The target is a pyruvate phosphate dikinase PEP/pyruvate-binding domain protein from Rhodobacterales, with the sequence: MQKLVVLPPVQLITADAPMSAAVYGGRAKCLQRLIRLDLPIPQTVALSFDAVRGIAAGRMPDIPSLMAPFGHAPLLSVRPSSLDPDWGGPSAILNIGMNEERHEALSMTAGPVAATSLYLRFIQCYAIHVARLDPDAFVLPEEPSRAALRAMLAAYESETDEPFPQDPAVQLAEVLRSMARTWEGTTARLLRQAKGAPPMPGWAWWCRRWPWAWGAARAARA

The starting design is an 85-residue minibinder: SKYKKSLLDIVEGIIEMVEQIHQVDEEDINILQLIHKKLKKEHPEHELFDAFTDLYNAIREGDDPEKAMRLFEKLKDKYEEYYNQ

In silico complex, binder last:
Amino acid sequence: MQKLVVLPPVQLITADAPMSAAVYGGRAKCLQRLIRLDLPIPQTVALSFDAVRGIAAGRMPDIPSLMAPFGHAPLLSVRPSSLDPDWGGPSAILNIGMNEERHEALSMTAGPVAATSLYLRFIQCYAIHVARLDPDAFVLPEEPSRAALRAMLAAYESETDEPFPQDPAVQLAEVLRSMARTWEGTTARLLRQAKGAPPMPGWAWWCRRWPWAWGAARAARA
Amino acid sequence: SKYKKSLLDIVEGIIEMVEQIHQVDEEDINILQLIHKKLKKEHPEHELFDAFTDLYNAIREGDDPEKAMRLFEKLKDKYEEYYNQ
């Protein structure tokens, strides 16, 4: 009996990780190639096609285990891999993990204006795309300020009866759930309207350490 | 390292990465920027670096998809030229 290699639903992309494009998508495999070339690729965890389908069905992976490779206080992005841009799938969601603690830390390294802008944009994106709130209640100000930040946090609490989530694991779980449901609904609708179109292959998603060094270094350049 | 890291291998990897992009987002641009910075340090006068630089700038600007496609084809053609030597 051959020993079977079971590919995990959540896979840290390293040079030697067992990876298949059939399981994680061609983009995840491409990132592994770039890592093998010693290119400066941010830490990335791939979710298999089956993992994304499971999330849409209510089977959330262990979020603390998924986050563990990223270390202390990371800012993360989640990015769906789309094979066809005409499908209108969900966009990447950036700055997951942004909260009061991270805002304070980024204010010290990148400056308060840049840090506040990132936080406002994350609250807006989360409110509209994850919590499905009215976009007119979450308009970005012309100038980022602590007053504008407090106002947007208060708007979120007013709309949901809960404070804006401060726990990165809660944020990530809700992002994954929302994106997976949106993606499965869009795919099913397109397949029904195409009538007889071949089944679309699944898509891999990435949970990636957002390279705060990129944003912080540019914003801190003064 | 046990993996080959030649400039040709890196450019082949860039080509594969760009072929996988259907809609460019900020993360794609940031990854390309990091690669561009590395190659600028290591191969600043190579024709493949020049071709990649032109493509990277067109992708970053994002206002002329036809120009970006032409520059991508030029990068692939230049890569094949060196690969066949």

The site combines a helical surface, bearing the target's Arg27, Cys30, Arg33, Leu34 and Leu37, with a loop containing Leu39 and Pro40 and strands carrying Ser77, Arg79 and Arg208. The binder meets it through its first two helices and their connecting loop. All structures and outcomes described here are computed, and none has been measured. Each variant is compared with the reference, the best design up to that point.

Changing Lys4 to Val and Gln20 to Tyr, both in the first helix, lowers the predicted affinity. Lys4 only grazes the target's Leu37, and valine makes no lasting contact. Tyr20 lies against the target's Gly26, Arg27 and Leu83 but lacks the glutamine's hydrogen bond to the Arg27 backbone. Polar contacts from the binder's Lys2 and Tyr3 also disappear. These losses may outweigh the added packing, although neither change is tested alone.

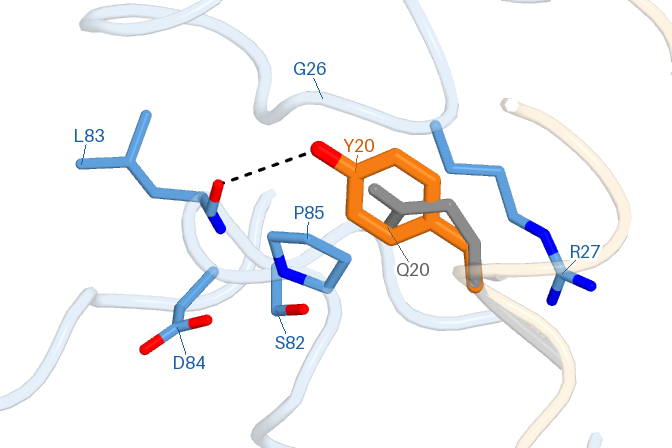
Gln20 to Tyr near the target's Gly26, Arg27 and Leu83, with the old binder laid onto the new pose, the old side chain gray, the new one orange and target residues blue. Throughout, dashed lines are the polar contacts of just the one model drawn; only those that persist from model to model count as bonds in the text.

With Lys2 to Tyr and Gln23 to Leu, the interface is predicted to become weaker. Lys2, in the first helix, forms a salt bridge with the target's Asp16 that neutral tyrosine cannot replace, and neighbouring Tyr3 loses its hydrogen bonds. In the loop, Leu23 merely brushes the target's Arg79, apparently offering little in return.

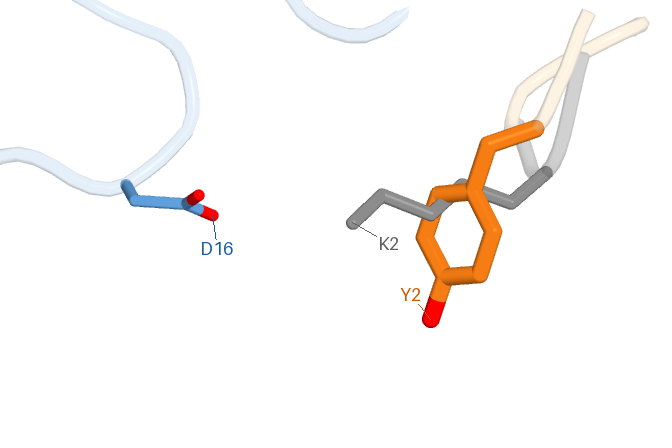
Lys2 to Tyr, with the target's Asp16.

Relative to the reference, Glu16 to Asp is predicted to bind about the same. This first-helix residue keeps its charge and its contact with the target's Cys30, but the shorter side chain loses the salt bridge to Arg33 in this model. The binder's Met17 gains contact with Cys30, while Gln20 loses its hold on Arg27. The starting design remains the reference.

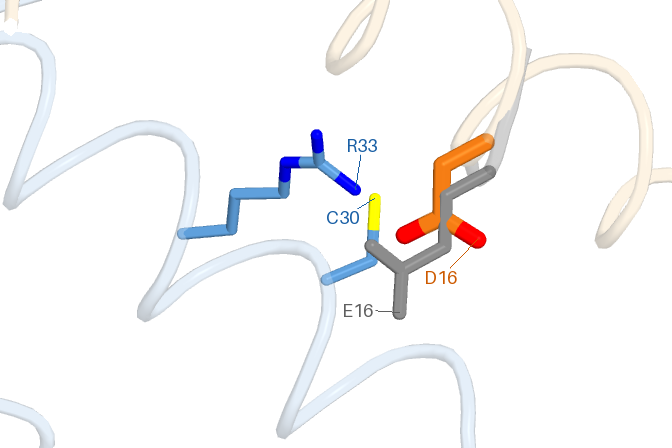
Glu16 to Asp, with the target's Cys30 and Arg33.

Met17 to Phe is expected to make the binder stickier toward the target. From the first helix, methionine packs against only the target's Leu34, whereas phenylalanine reaches Cys30, Leu31 and Leu34. The broad, rigid ring plausibly covers this nonpolar patch more fully than the flexible chain does. This variant becomes the reference.

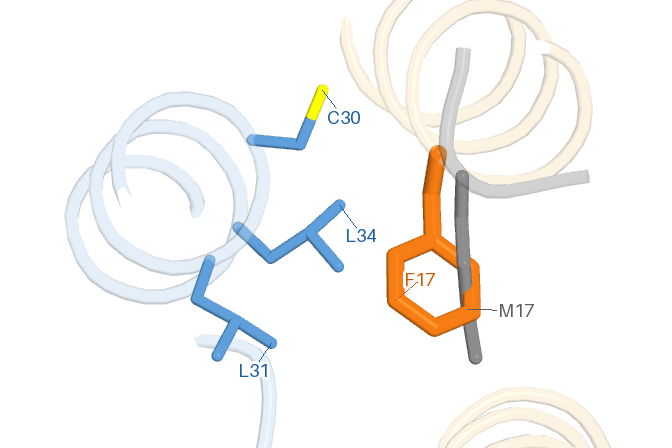
Met17 to Phe, with the target's Cys30, Leu31 and Leu34.

The variant combining Gln20 to Ser and Leu34 to Trp has lower predicted affinity. Serine still touches the target's Arg27 but no longer Gly26. In the binder's second helix, tryptophan retains the target's Pro40 and trades Pro42 for Trp214. The binder's Phe17 also loses contact with Cys30. Either the smaller residue or the bulkier one could be disturbing the fit.

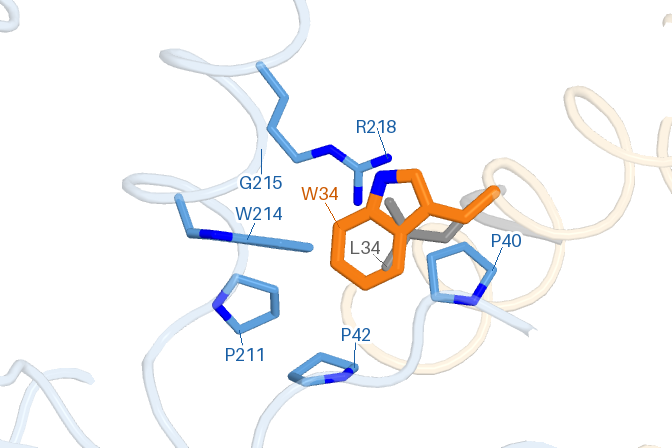
Leu34 to Trp, with target residues including Pro40, Pro42 and Trp214.

Under Glu16 to Asp, now alongside Phe17, the modelled interface becomes neither stronger nor weaker. Here aspartate preserves the salt bridge to the target's Arg33 and touches Cys30, while Phe17 loses its own Cys30 contact. Either acid seems adequate beside this arginine, and Glu16 stays.

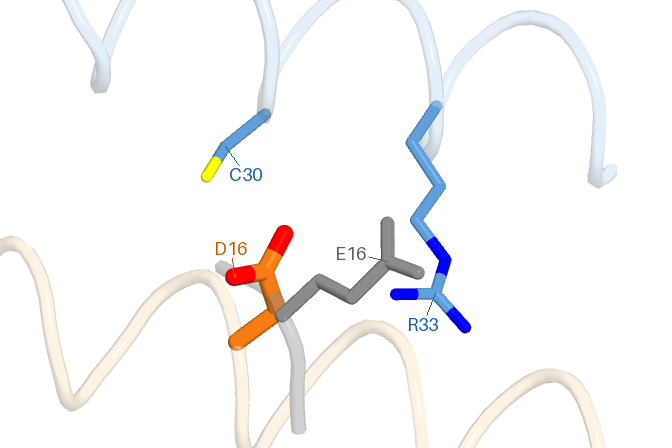
Glu16 to Asp in the Phe17 background, with the target's Cys30 and Arg33.

Ile21 to Met is expected to bind about as well as the reference. Both side chains only skim the target's Arg27 from the binder's loop, so exchanging one nonpolar shape for another seems to matter little.

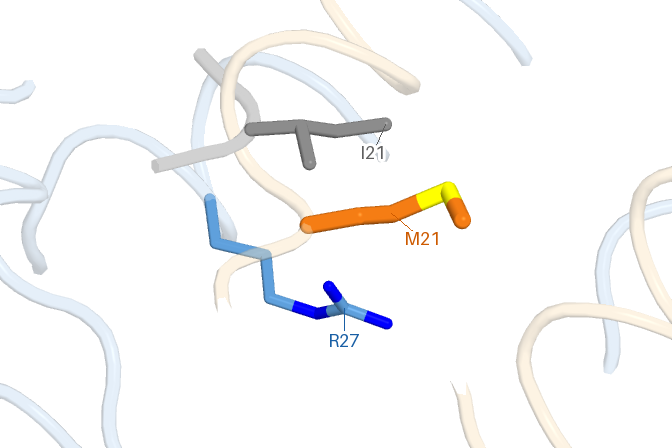
Ile21 to Met, with the target's Arg27.

Lys37 to Glu leaves the binder no more or less sticky in the prediction. Neither residue makes sustained contact with the target from this second-helix position, which may explain why even a charge reversal is tolerated.

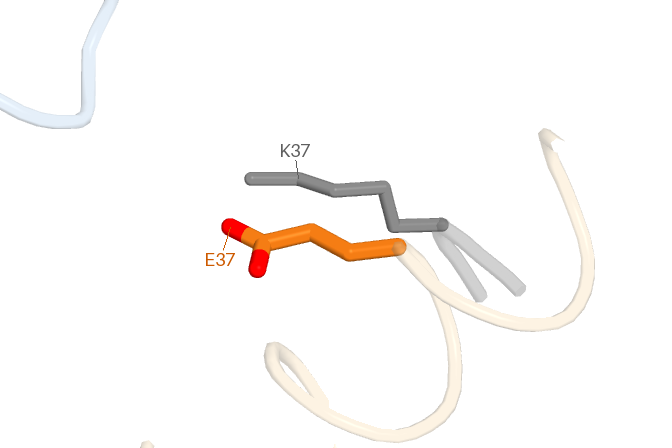
Lys37 to Glu, with no target residue close enough to be drawn.

For Glu27 to Asp, the computed affinity is similar to that of the reference. At the start of the second helix, glutamate hydrogen-bonds to the target's Ser77 and Trp206, packs against Trp210 and forms a salt bridge with Arg208. Aspartate keeps only the Ser77 bond and settles against Arg79. A shorter acid may suffice in these positively charged surroundings, but the change is not retained.

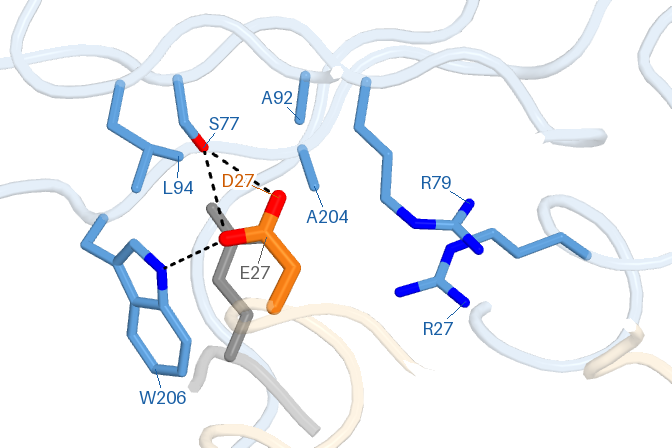
Glu27 to Asp, with target residues including Ser77, Arg79 and Trp206.

Pairing Glu16 to Asp with His22 to Glu leaves the predicted strength of the interface about the same. Asp16 again pairs with the target's Arg33. In the loop, histidine makes only glancing contact with the target's Ser82, while glutamate rests on Pro85 and hydrogen-bonds to the Asp86 backbone. The binder's Phe17 loses contact with Cys30 and Leu31, perhaps offsetting that gain.

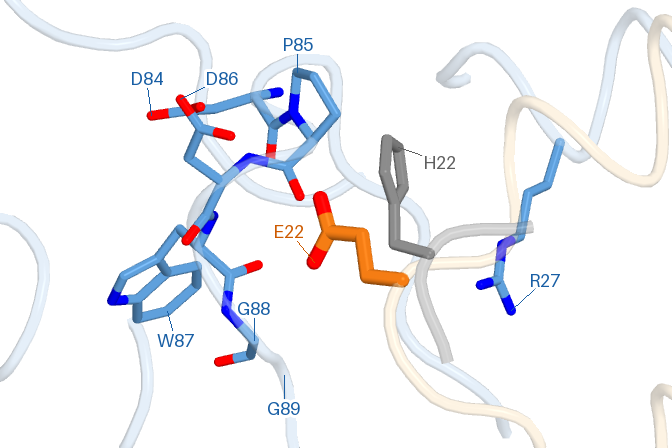
His22 to Glu, with target residues including Pro85 and Asp86.

Relative to the reference, Ile35 to Leu is predicted to bind better. Isoleucine in the second helix touches the target's Leu39, and leucine reaches both Leu39 and Leu34. Moving the branch farther from the backbone seems to fit the same nonpolar bulk more closely to this patch. The binder's Lys38 also gains packing and a backbone hydrogen bond at the target's Leu37, although Lys2 and Tyr3 lose their bonds to Asp16. Leu35 joins Phe17 in the reference.

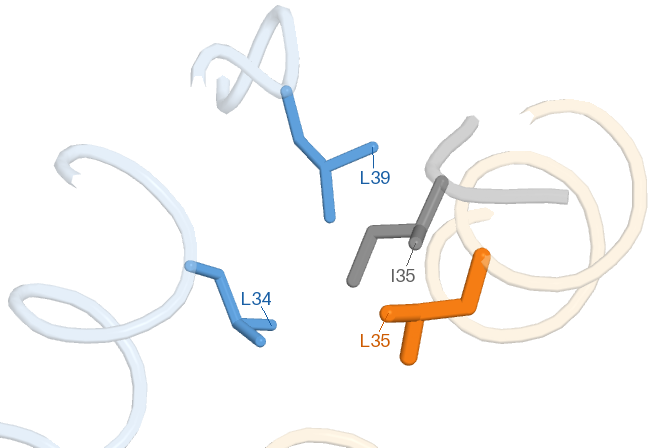
Ile35 to Leu, with the target's Leu34 and Leu39.

Together, His22 to Asp and Asp28 to Asn render the binder stickier in the model. In the loop, Asp22 exchanges the histidine's contact with the target's Pro85 for packing and a salt bridge at Arg79. In the second helix, Asn28 gives up salt bridges to the target's Arg27 and Arg79 and hydrogen-bonds to Arg27 instead. Relocating the negative charge may serve Arg79 while easing crowding among the binder's acids, though the contribution of each change is unresolved. Both are carried forward.

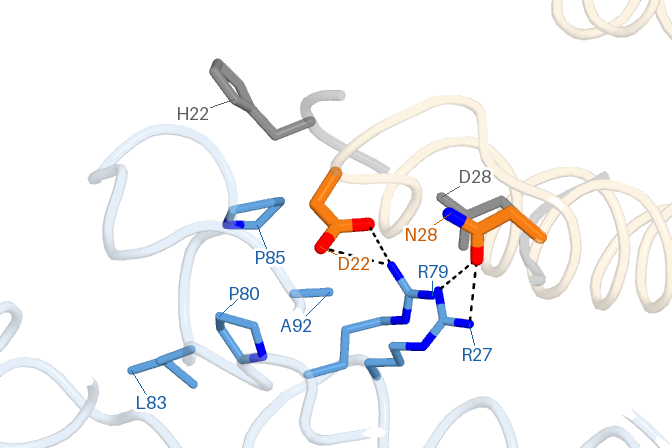
His22 to Asp and Asp28 to Asn, with target residues including Arg27, Arg79 and Pro85.

The variant with Gln33 to Gly and Pro44 to Gly has similar predicted affinity. These positions, in the second helix and a later loop, have no persistent target contact before or after. Glycine generally loosens a backbone, but no effect is apparent at the interface.

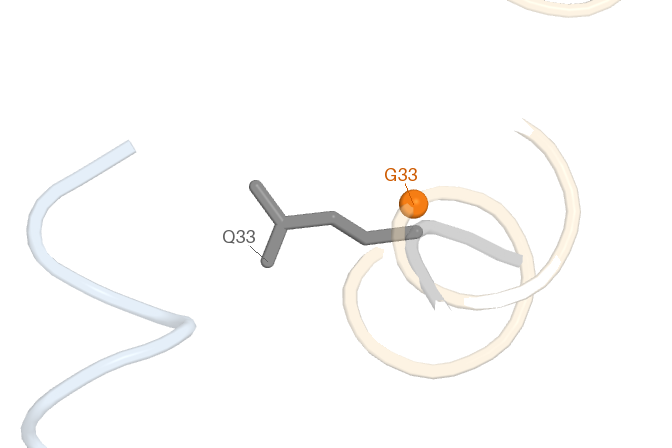
Gln33 to Gly, with no target residue near enough to be drawn.

Under Gln20 to His and Glu26 to Val, the interface is expected to be about as strong as before. Histidine keeps the packing on the target's Gly26 and Arg27 and adds Pro85, but lacks the backbone hydrogen bond. In the second helix, Val26 rests on the target's Ala216 and Ala217, where glutamate only grazes Ala216. Gains and losses may cancel, and the reference stands.

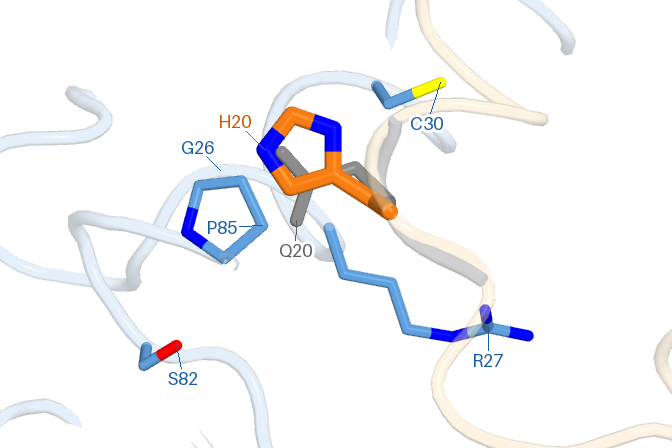
Gln20 to His, with target residues including Gly26, Arg27 and Pro85.

Glu27 to Ala is predicted to bind worse than the reference. Glutamate here hydrogen-bonds to the target's Ser77, forms salt bridges with Arg79 and Arg208, and packs against Leu94. Alanine scarcely reaches the arginines and can make no polar bond through its side chain. Since aspartate is tolerated in an earlier background, the acidic group appears to matter more than its exact reach.

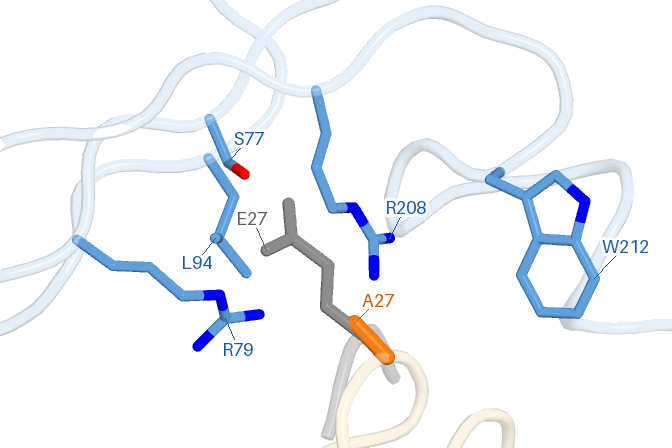
Glu27 to Ala, with target residues including Ser77, Arg79 and Arg208.

The best design overall carries Met17 to Phe, His22 to Asp, Asp28 to Asn and Ile35 to Leu. It is predicted to bind far better than the starting design, with a confidently modelled interface, and its sequence is: SKYKKSLLDIVEGIIEFVEQIDQVDEENINILQLLHKKLKKEHPEHELFDAFTDLYNAIREGDDPEKAMRLFEKLKDKYEEYYNQ

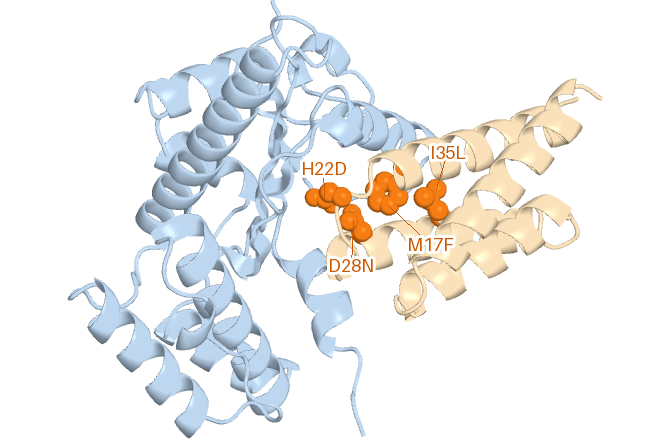
The final complex, with the target pale blue, the binder pale orange and side chains that differ from the start as orange spheres.

The predictions favor a binder that serves both the nonpolar and the basic parts of this site. The target's Cys30, Leu34 and Leu39 suit an aromatic ring at binder position 17 and leucine at 35, flanked by the binder's Ile31, Leu34 and Lys38. The target's Ser77, Arg79 and Arg208 call for an acid at binder position 27, supported by Asp25 and by Asp22 introduced together with neutral Asn28. Acids at binder positions 12 and 16 pair with the target's Arg33, while the binder's Gln20 packs against Gly26 and Arg27. Binder positions 21, 33, 37 and 44 tolerate the substitutions tried. The clearest thing to avoid is removing the acid at 27, and the paired changes also suggest caution with tyrosine at 2 or 20, serine at 20 and tryptophan at 34.